# Editing a nanobody against RsbW

The target is the serine-protein kinase RsbW from the Bacteroidota/Chlorobiota group.

Target sequence: MEKINKIRVSSSTKNLAKLRNFIEKNAIDSGIDDSTINQIIMSVDEACTNIIKHAHKFNENETIDVETKSDKGQFKIILMYKGKGFDPNDLSSPDMKEYFNNFKVGGLGVPIMKKFMNKIEYVRLNSDKNFLTLIKYL

Starting nanobody: EVQLVESGGGLVQAGESLRLSCAASGSTDDINAMGWYRQPPGKQREGVAAIMYSGDKYYAESVKGRFAISKANAKNTVYLQMNSLRPEDTAVYYCKVTTDYGGYWGQGTQVTVSS

Structure prediction before any mutation:
Amino acid sequence: MEKINKIRVSSSTKNLAKLRNFIEKNAIDSGIDDSTINQIIMSVDEACTNIIKHAHKFNENETIDVETKSDKGQFKIILMYKGKGFDPNDLSSPDMKEYFNNFKVGGLGVPIMKKFMNKIEYVRLNSDKNFLTLIKYL
Amino acid sequence: EVQLVESGGGLVQAGESLRLSCAASGSTDDINAMGWYRQPPGKQREGVAAIMYSGDKYYAESVKGRFAISKANAKNTVYLQMNSLRPEDTAVYYCKVTTDYGGYWGQGTQVTVSS
Repeated sequence: MEKINKIRVSSSTKNLAKLRNFIEKNAIDSGIDDSTINQIIMSVDEACTNIIKHAHKFNENETIDVETKSDKGQFKIILMYKGKGFDPNDLSSPDMKEYFNNFKVGGLGVPIMKKFMNKIEYVRLNSDKNFLTLIKYL
Repeated sequence: EVQLVESGGGLVQAGESLRLSCAASGSTDDINAMGWYRQPPGKQREGVAAIMYSGDKYYAESVKGRFAISKANAKNTVYLQMNSLRPEDTAVYYCKVTTDYGGYWGQGTQVTVSS
């Protein structure tokens, strides 16, 4: 049976430490070792930084919802946010062309997330809702 | 390289149902997500529903409670059951499959809902 833990923060780099502590606590509660926790935290930091900088453009009125789930040998972090996101698995899509046209050249953290996480899932629904899931196998 | 074949579209009256299917073939071992997008007449393509490799399902607010996404893993097929259809659901519906290596789109199937 999976446990669901949720937090909502305003879109500010000041909240990254709060998010790291939230992720760390839930990962420890799931029996995850320190090395794996560090990989997860680095990946979440990159994802949230991309959301803050590129989707929300530092507008602190925007929010990021973060949920953790642990079941069947997996630890998942689900990020829900509004705005123009991108699919880390499909950088050649028409949505990504528009995304790059609207932002300056810079790292998106995709290599770090793909290096440390076993699966990355993404969907953007109408109403600008984005769901980004980072999955670590245990 | 994933090839997608969509089916199940058509013309129906408001209140009726349709079931879309999308069969994926090729390099399907690394699928991360399967889903449905639609493009209404004169509008931009929008996401409707998705099912993740993990089994999590997501729906656009406009279709919650009316549409249901499901998959048959043995057939690499994703379905969209569309109930209580409305004229505003009229669109070309596209299947999308995302793998570790890229996203793939179907050719689209027309759904037309008359009042």

Every structure and outcome here is a prediction, and none rests on a binding measurement.

## The CDR1 and CDR3 contacts

Step 1 makes p.Asn32Tyr in CDR1 (numbering is sequential along each chain), and predicted affinity is far lower than for the starting design, our first reference. The binder's Asn32 lies against target Lys119 and hydrogen-bonds to it. Tyrosine yields no reliable model of the complex, possibly because its ring is too large for this spot.

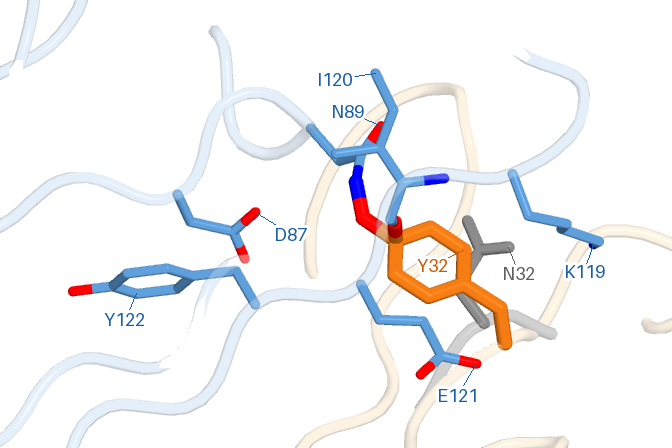
Binder edit p.Asn32Tyr, with the old side chain gray, the new one orange, and target residues including Asn89 and Lys119 blue. Only one of the repeated predictions is pictured each time, with dashes for its possible hydrogen bonds; some don't hold up in repeat predictions, and the text doesn't count them.

Step 2, p.Thr98Tyr in CDR3, underperforms by a wide margin in silico. The binder's compact Thr98 rests against target Asn89. With tyrosine there, the nanobody's placement becomes uncertain, suggesting that the extra bulk fits poorly among the existing neighbors.

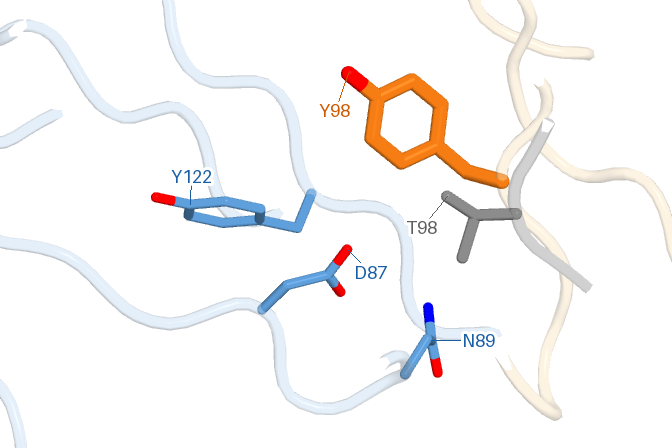
Binder edit p.Thr98Tyr beside target Asp87, Asn89 and Tyr122.

In step 3, p.Thr98Tyr + p.Gly103Asp gives much lower predicted affinity. In the reference, binder Thr98 meets target Asn89, and the backbone of binder Gly103 hydrogen-bonds to target Asp90. No dependable complex emerges for the variant. A new carboxylate might repel the target's aspartate, but the tyrosine edit is already damaging alone.

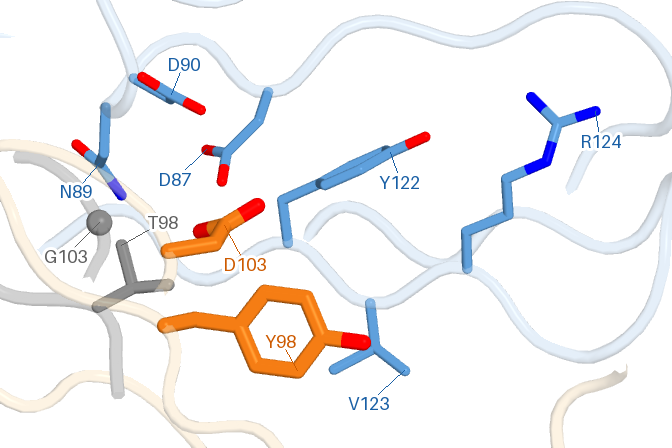
Binder edits p.Thr98Tyr + p.Gly103Asp with target residues including Asn89, Asp90 and Tyr122.

Step 4 tries p.Gly103Asn by itself, and it too underperforms heavily in silico. The binding mode is unresolved even though asparagine is neutral. Glycine's lack of a side chain may be what lets the binder's backbone approach target Asp90.

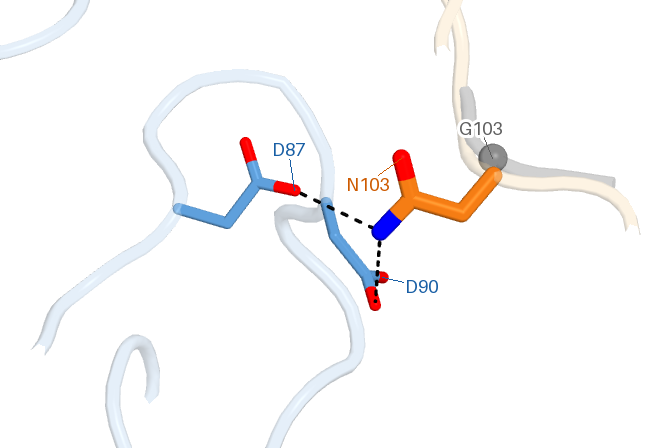
Binder edit p.Gly103Asn near target Asp87 and Asp90.

## Around target Val123 and Asp90

Step 5 combines p.Ala50Gly + p.Tyr101Arg, and predicted affinity falls steeply. In the reference, binder Ala50 sets its methyl group against target Val123, while binder Tyr101 only grazes target Asn89. Losing a small hydrophobic contact could matter, as could trading a ring for a flexible, charged chain. The variant has no trustworthy structure, and neither edit is tested alone.

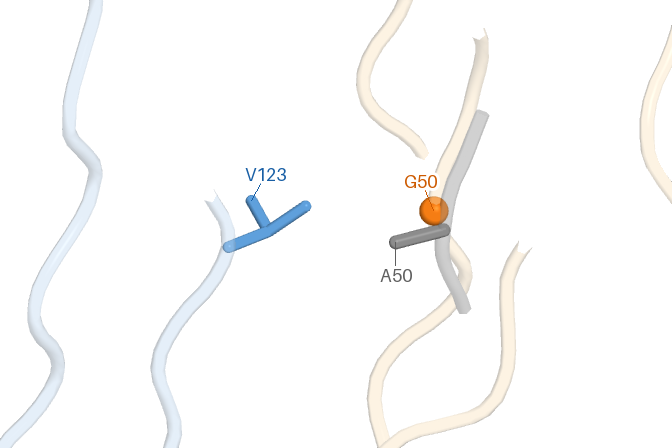
Binder edit p.Ala50Gly next to target Val123.

Step 6, p.Asn32His + p.Thr98Tyr, performs about level with the reference in silico. Binder His32 gives up target Lys119, lies against target Asn89 and Glu121, and hydrogen-bonds to the backbone of target Tyr122. Binder Tyr98 sits on target Tyr122 and Val123 instead of Asn89, and bonds to the backbone of target Arg124.

Elsewhere, binder Tyr37 also bonds to the Arg124 backbone, binder Met52 gains contact with target Tyr122 and Phe131, and binder Glu46 leaves target Asn126. The histidine thus offsets a tyrosine that is costly alone, perhaps by allowing this rearrangement. With no net gain, the pair is not kept.

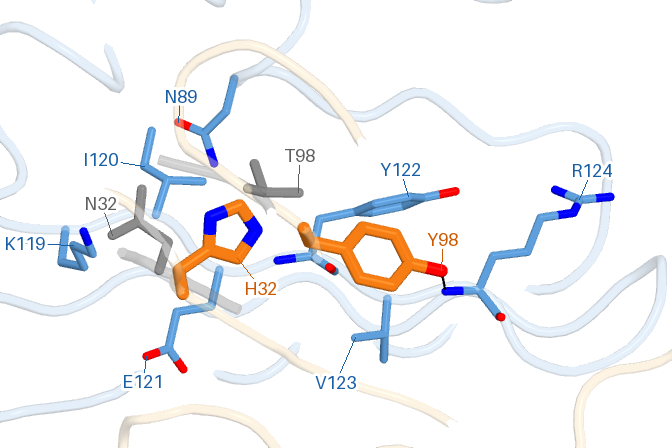
Binder edits p.Asn32His + p.Thr98Tyr with target Asn89 and the stretch from Lys119 to Arg124.

With p.Gly103Tyr in step 7, predicted affinity is far lower. The reference's backbone bond from binder Gly103 to target Asp90 cannot be assessed in the variant, which has no convincing bound arrangement. As with asparagine, a side chain may crowd the target or restrict the loop's shape.

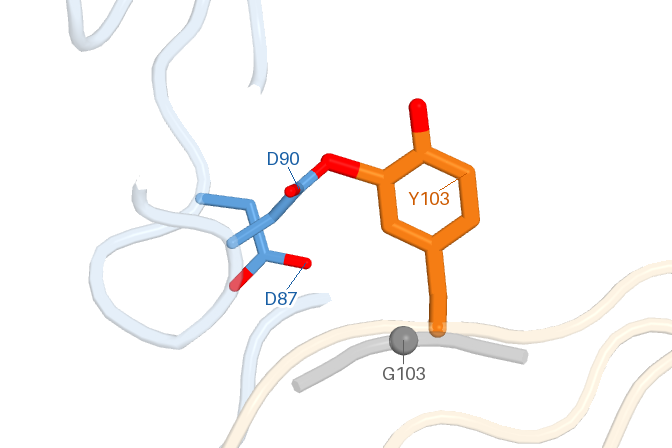
Binder edit p.Gly103Tyr beside target Asp87 and Asp90.

Step 8, p.Tyr58Gln in CDR2, underperforms in silico, though less severely than the earlier losses. The ring of binder Tyr58 covers target Val123 and Phe131, a hydrophobic patch. Polar glutamine probably makes a poorer partner for that surface, although its model is too uncertain to show how.

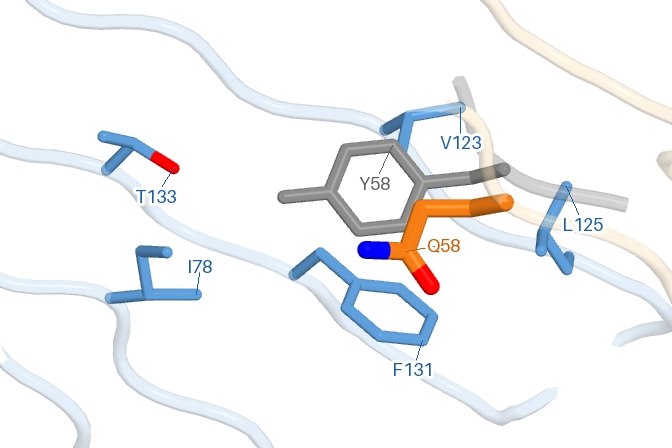
Binder edit p.Tyr58Gln with target residues including Val123, Leu125 and Phe131.

## CDR1 and CDR2 along the target strand

Step 9 makes p.Asn32Val, which outperforms the reference in silico and takes its place. The binder loses the asparagine's hydrogen bond to target Lys119, and valine only brushes target Asn89, Lys119, Ile120 and Glu121. Binder Asp56 also ends up near target Glu121, an unfavorable pairing of like charges. These contacts do not explain the gain.

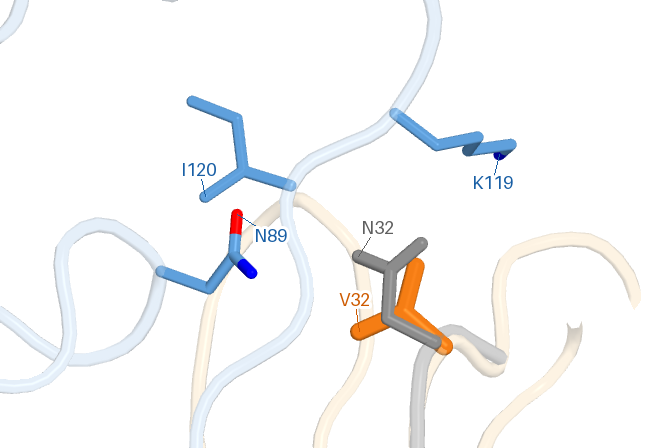
Binder edit p.Asn32Val near target Asn89, Lys119 and Ile120.

Step 10 adds p.Tyr58Lys + p.Tyr59Pro to the valine design, and predicted affinity is much lower. Beforehand, binder Tyr58 lies on target Val123 and Phe131, and binder Tyr59 skims target Leu125; afterward, the nanobody cannot be placed reliably. Lysine brings charge to a hydrophobic patch and proline may distort the binder's strand, so either could contribute.

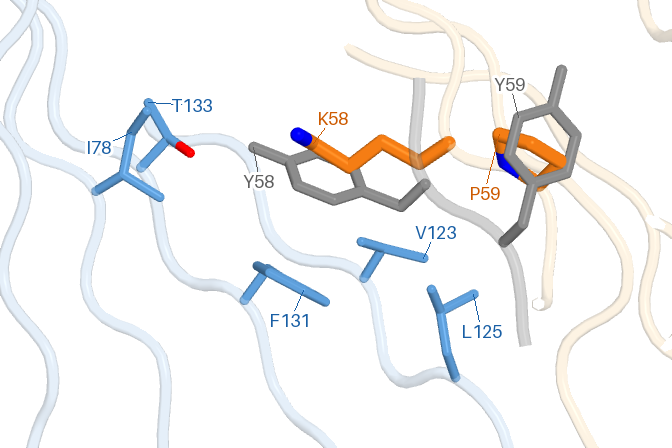
Binder edits p.Tyr58Lys + p.Tyr59Pro with target residues including Val123, Leu125 and Phe131.

In step 11, p.Val32His strongly underperforms in silico. Valine's light contacts around target Lys119 give way to an ill-defined complex. Together with step 1, this suggests that a ring at binder position 32 is hard to accommodate as a lone edit. Histidine is tolerated in step 6, but there it comes with binder Tyr98.

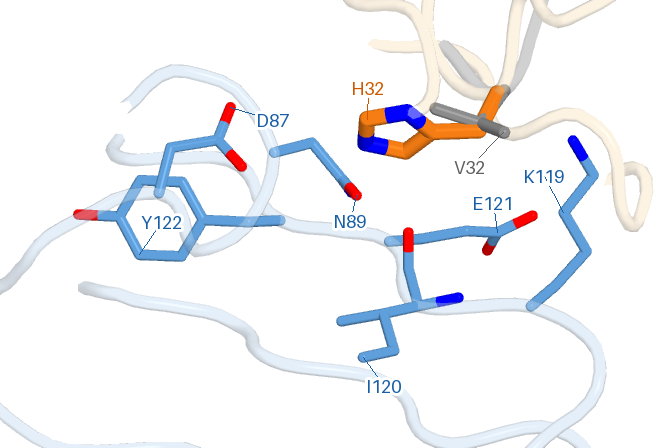
Binder edit p.Val32His among target residues including Asn89, Lys119 and Glu121.

Step 12 makes p.Ile31Ala + p.Val32Asn, and predicted affinity is higher, so this design becomes the reference. The restored binder Asn32 hydrogen-bonds to target Lys119 again and now also to the backbone of target Ile120. The backbone of binder Asp30 gains a bond to target Lys119 as well.

Since asparagine is the starting residue, only the alanine separates this design from the original. Yet neither isoleucine nor alanine at binder position 31 keeps a consistent contact with the target. The effect is presumably indirect: a smaller side chain may let CDR1 settle better against the target strand.

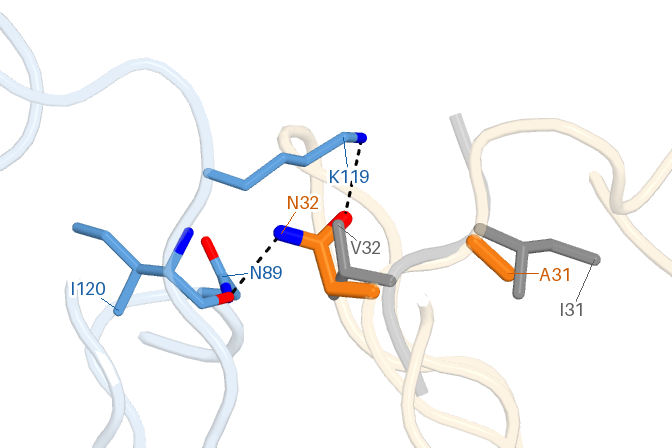
Binder edits p.Ile31Ala + p.Val32Asn beside target Asn89, Lys119 and Ile120.

## CDR3, the acidic loop and the hydrophobic patch

Step 13, p.Tyr101Lys + p.Gly103Leu, lowers predicted affinity sharply. In the reference, binder Tyr101 hardly meets target Asn89, while binder Gly103 bonds to target Asp90. Lysine might seem suited to this acidic loop, but no credible complex results. The earlier glycine replacements make leucine a suspect, without clearing lysine.

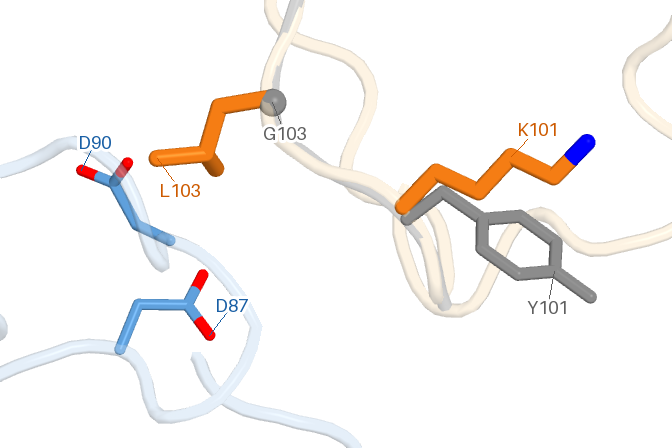
Binder edits p.Tyr101Lys + p.Gly103Leu near target Asp87 and Asp90.

Step 14 tries p.Gly103Pro, which underperforms greatly in silico. Proline rests against target Asp90, but the backbone hydrogen bond is gone, consistent with proline having no amide hydrogen to donate. Binder Lys96 also loses its salt bridge to target Asp87. Hydrogen bonds disappear between binder Asn32 and target Ile120, and between binder Ser62 and target Asn126, suggesting a shift across the interface.

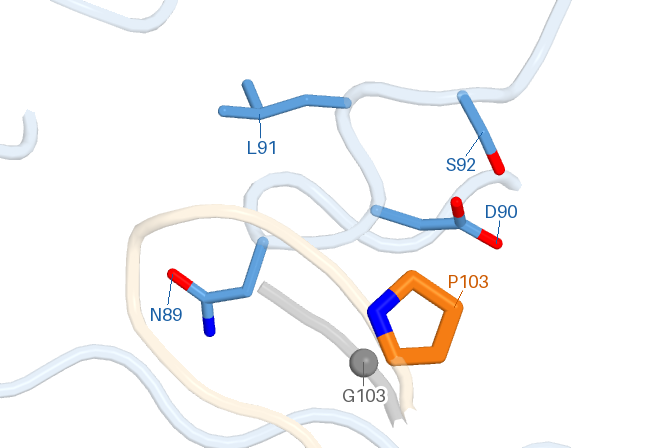
Binder edit p.Gly103Pro with target Asn89, Asp90, Leu91 and Ser92.

For p.Asp100Pro + p.Gly103Leu in step 15, predicted affinity is again far lower. In the reference, binder Asp100 forms a salt bridge with target Lys119 and a backbone hydrogen bond to target Lys114. The edits remove both that charge and the glycine facing target Asp90. The bound structure is uncertain, and the two effects cannot be separated.

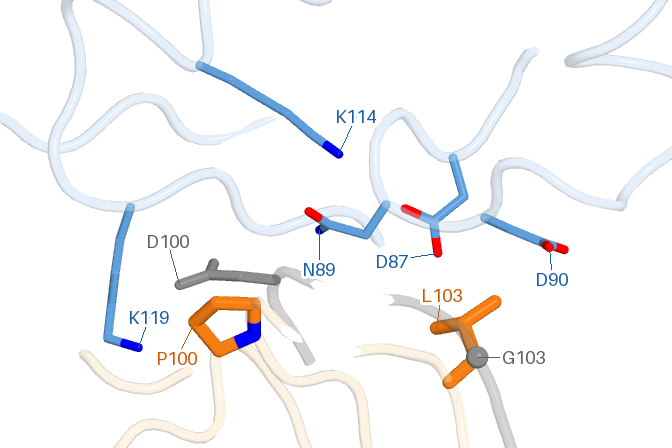
Binder edits p.Asp100Pro + p.Gly103Leu with target residues including Asp90, Lys114 and Lys119.

Step 16, p.Tyr58Lys + p.Asp100Pro, underperforms the reference by a large margin in silico. Binder Lys58 still lies on target Val123 and Phe131, but binder Pro100 loses the aspartate's bonds and only skims target Asn89, Lys114 and Lys119. Binder Asp56 no longer sits by target Glu121 but also loses its salt bridge to target Lys76, and binder Ser62 releases target Asn126.

New contacts, from binder Asn32 to target Asn89 and from binder Thr98 to target Asp87, evidently do not compensate. The lost polar bonds and the missing aromatic ring are both plausible causes.

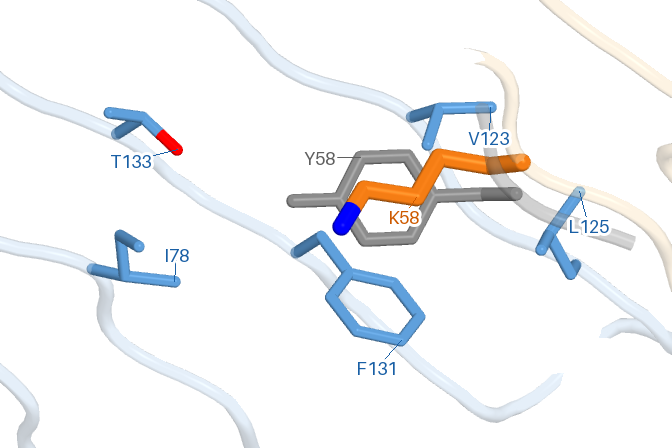
Binder edit p.Tyr58Lys with target residues including Ile78, Val123 and Phe131.

## The whole interface

The best design comes from step 12. Its only net edit is p.Ile31Ala, and its predicted affinity is far higher than the starting nanobody's, with moderate confidence in the modelled interface.

Final nanobody: EVQLVESGGGLVQAGESLRLSCAASGSTDDANAMGWYRQPPGKQREGVAAIMYSGDKYYAESVKGRFAISKANAKNTVYLQMNSLRPEDTAVYYCKVTTDYGGYWGQGTQVTVSS

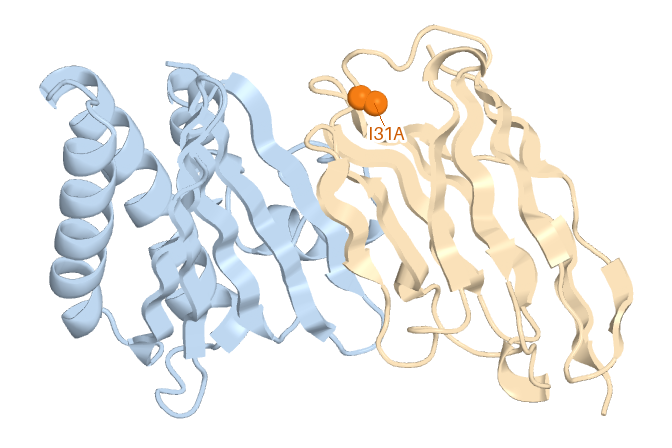
The final complex, with RsbW pale blue, the nanobody pale orange and the side chain changed by p.Ile31Ala as orange spheres.

The predictions favor a binder that follows the target strand from Lys119 to Val123. In CDR1, that means alanine at position 31 and a compact residue at 32. Valine outperforms asparagine in silico beside binder Ile31, but the best combination tested is Ala31 with a hydrogen-bonding Asn32.

In CDR2, the favored design covers target Val123 with binder Ala50, Met52 and an aromatic Tyr58, which also reaches target Phe131. Binder Tyr53 and Ser54 hydrogen-bond to target Glu121, binder Asp56 pairs with target Lys76, and framework residues hold target Asn126, though no edit tests these polar contacts directly.

In CDR3, the favored design matches charges: binder Lys96 faces target Asp87 and Asp90, and binder Asp100 faces target Lys119. It also keeps a small Thr98 and, most clearly, Gly103, whose backbone bonds to the target's acidic loop.

The predictions argue against replacing binder Gly103, trading Tyr58 for glutamine, or adding a ring at position 32 or 98 alone. Glycine at 50, lysine at 58, proline at 59 or 100 and positive charge at 101 also appear only in underperforming designs, but always alongside another edit, so their individual costs remain unknown.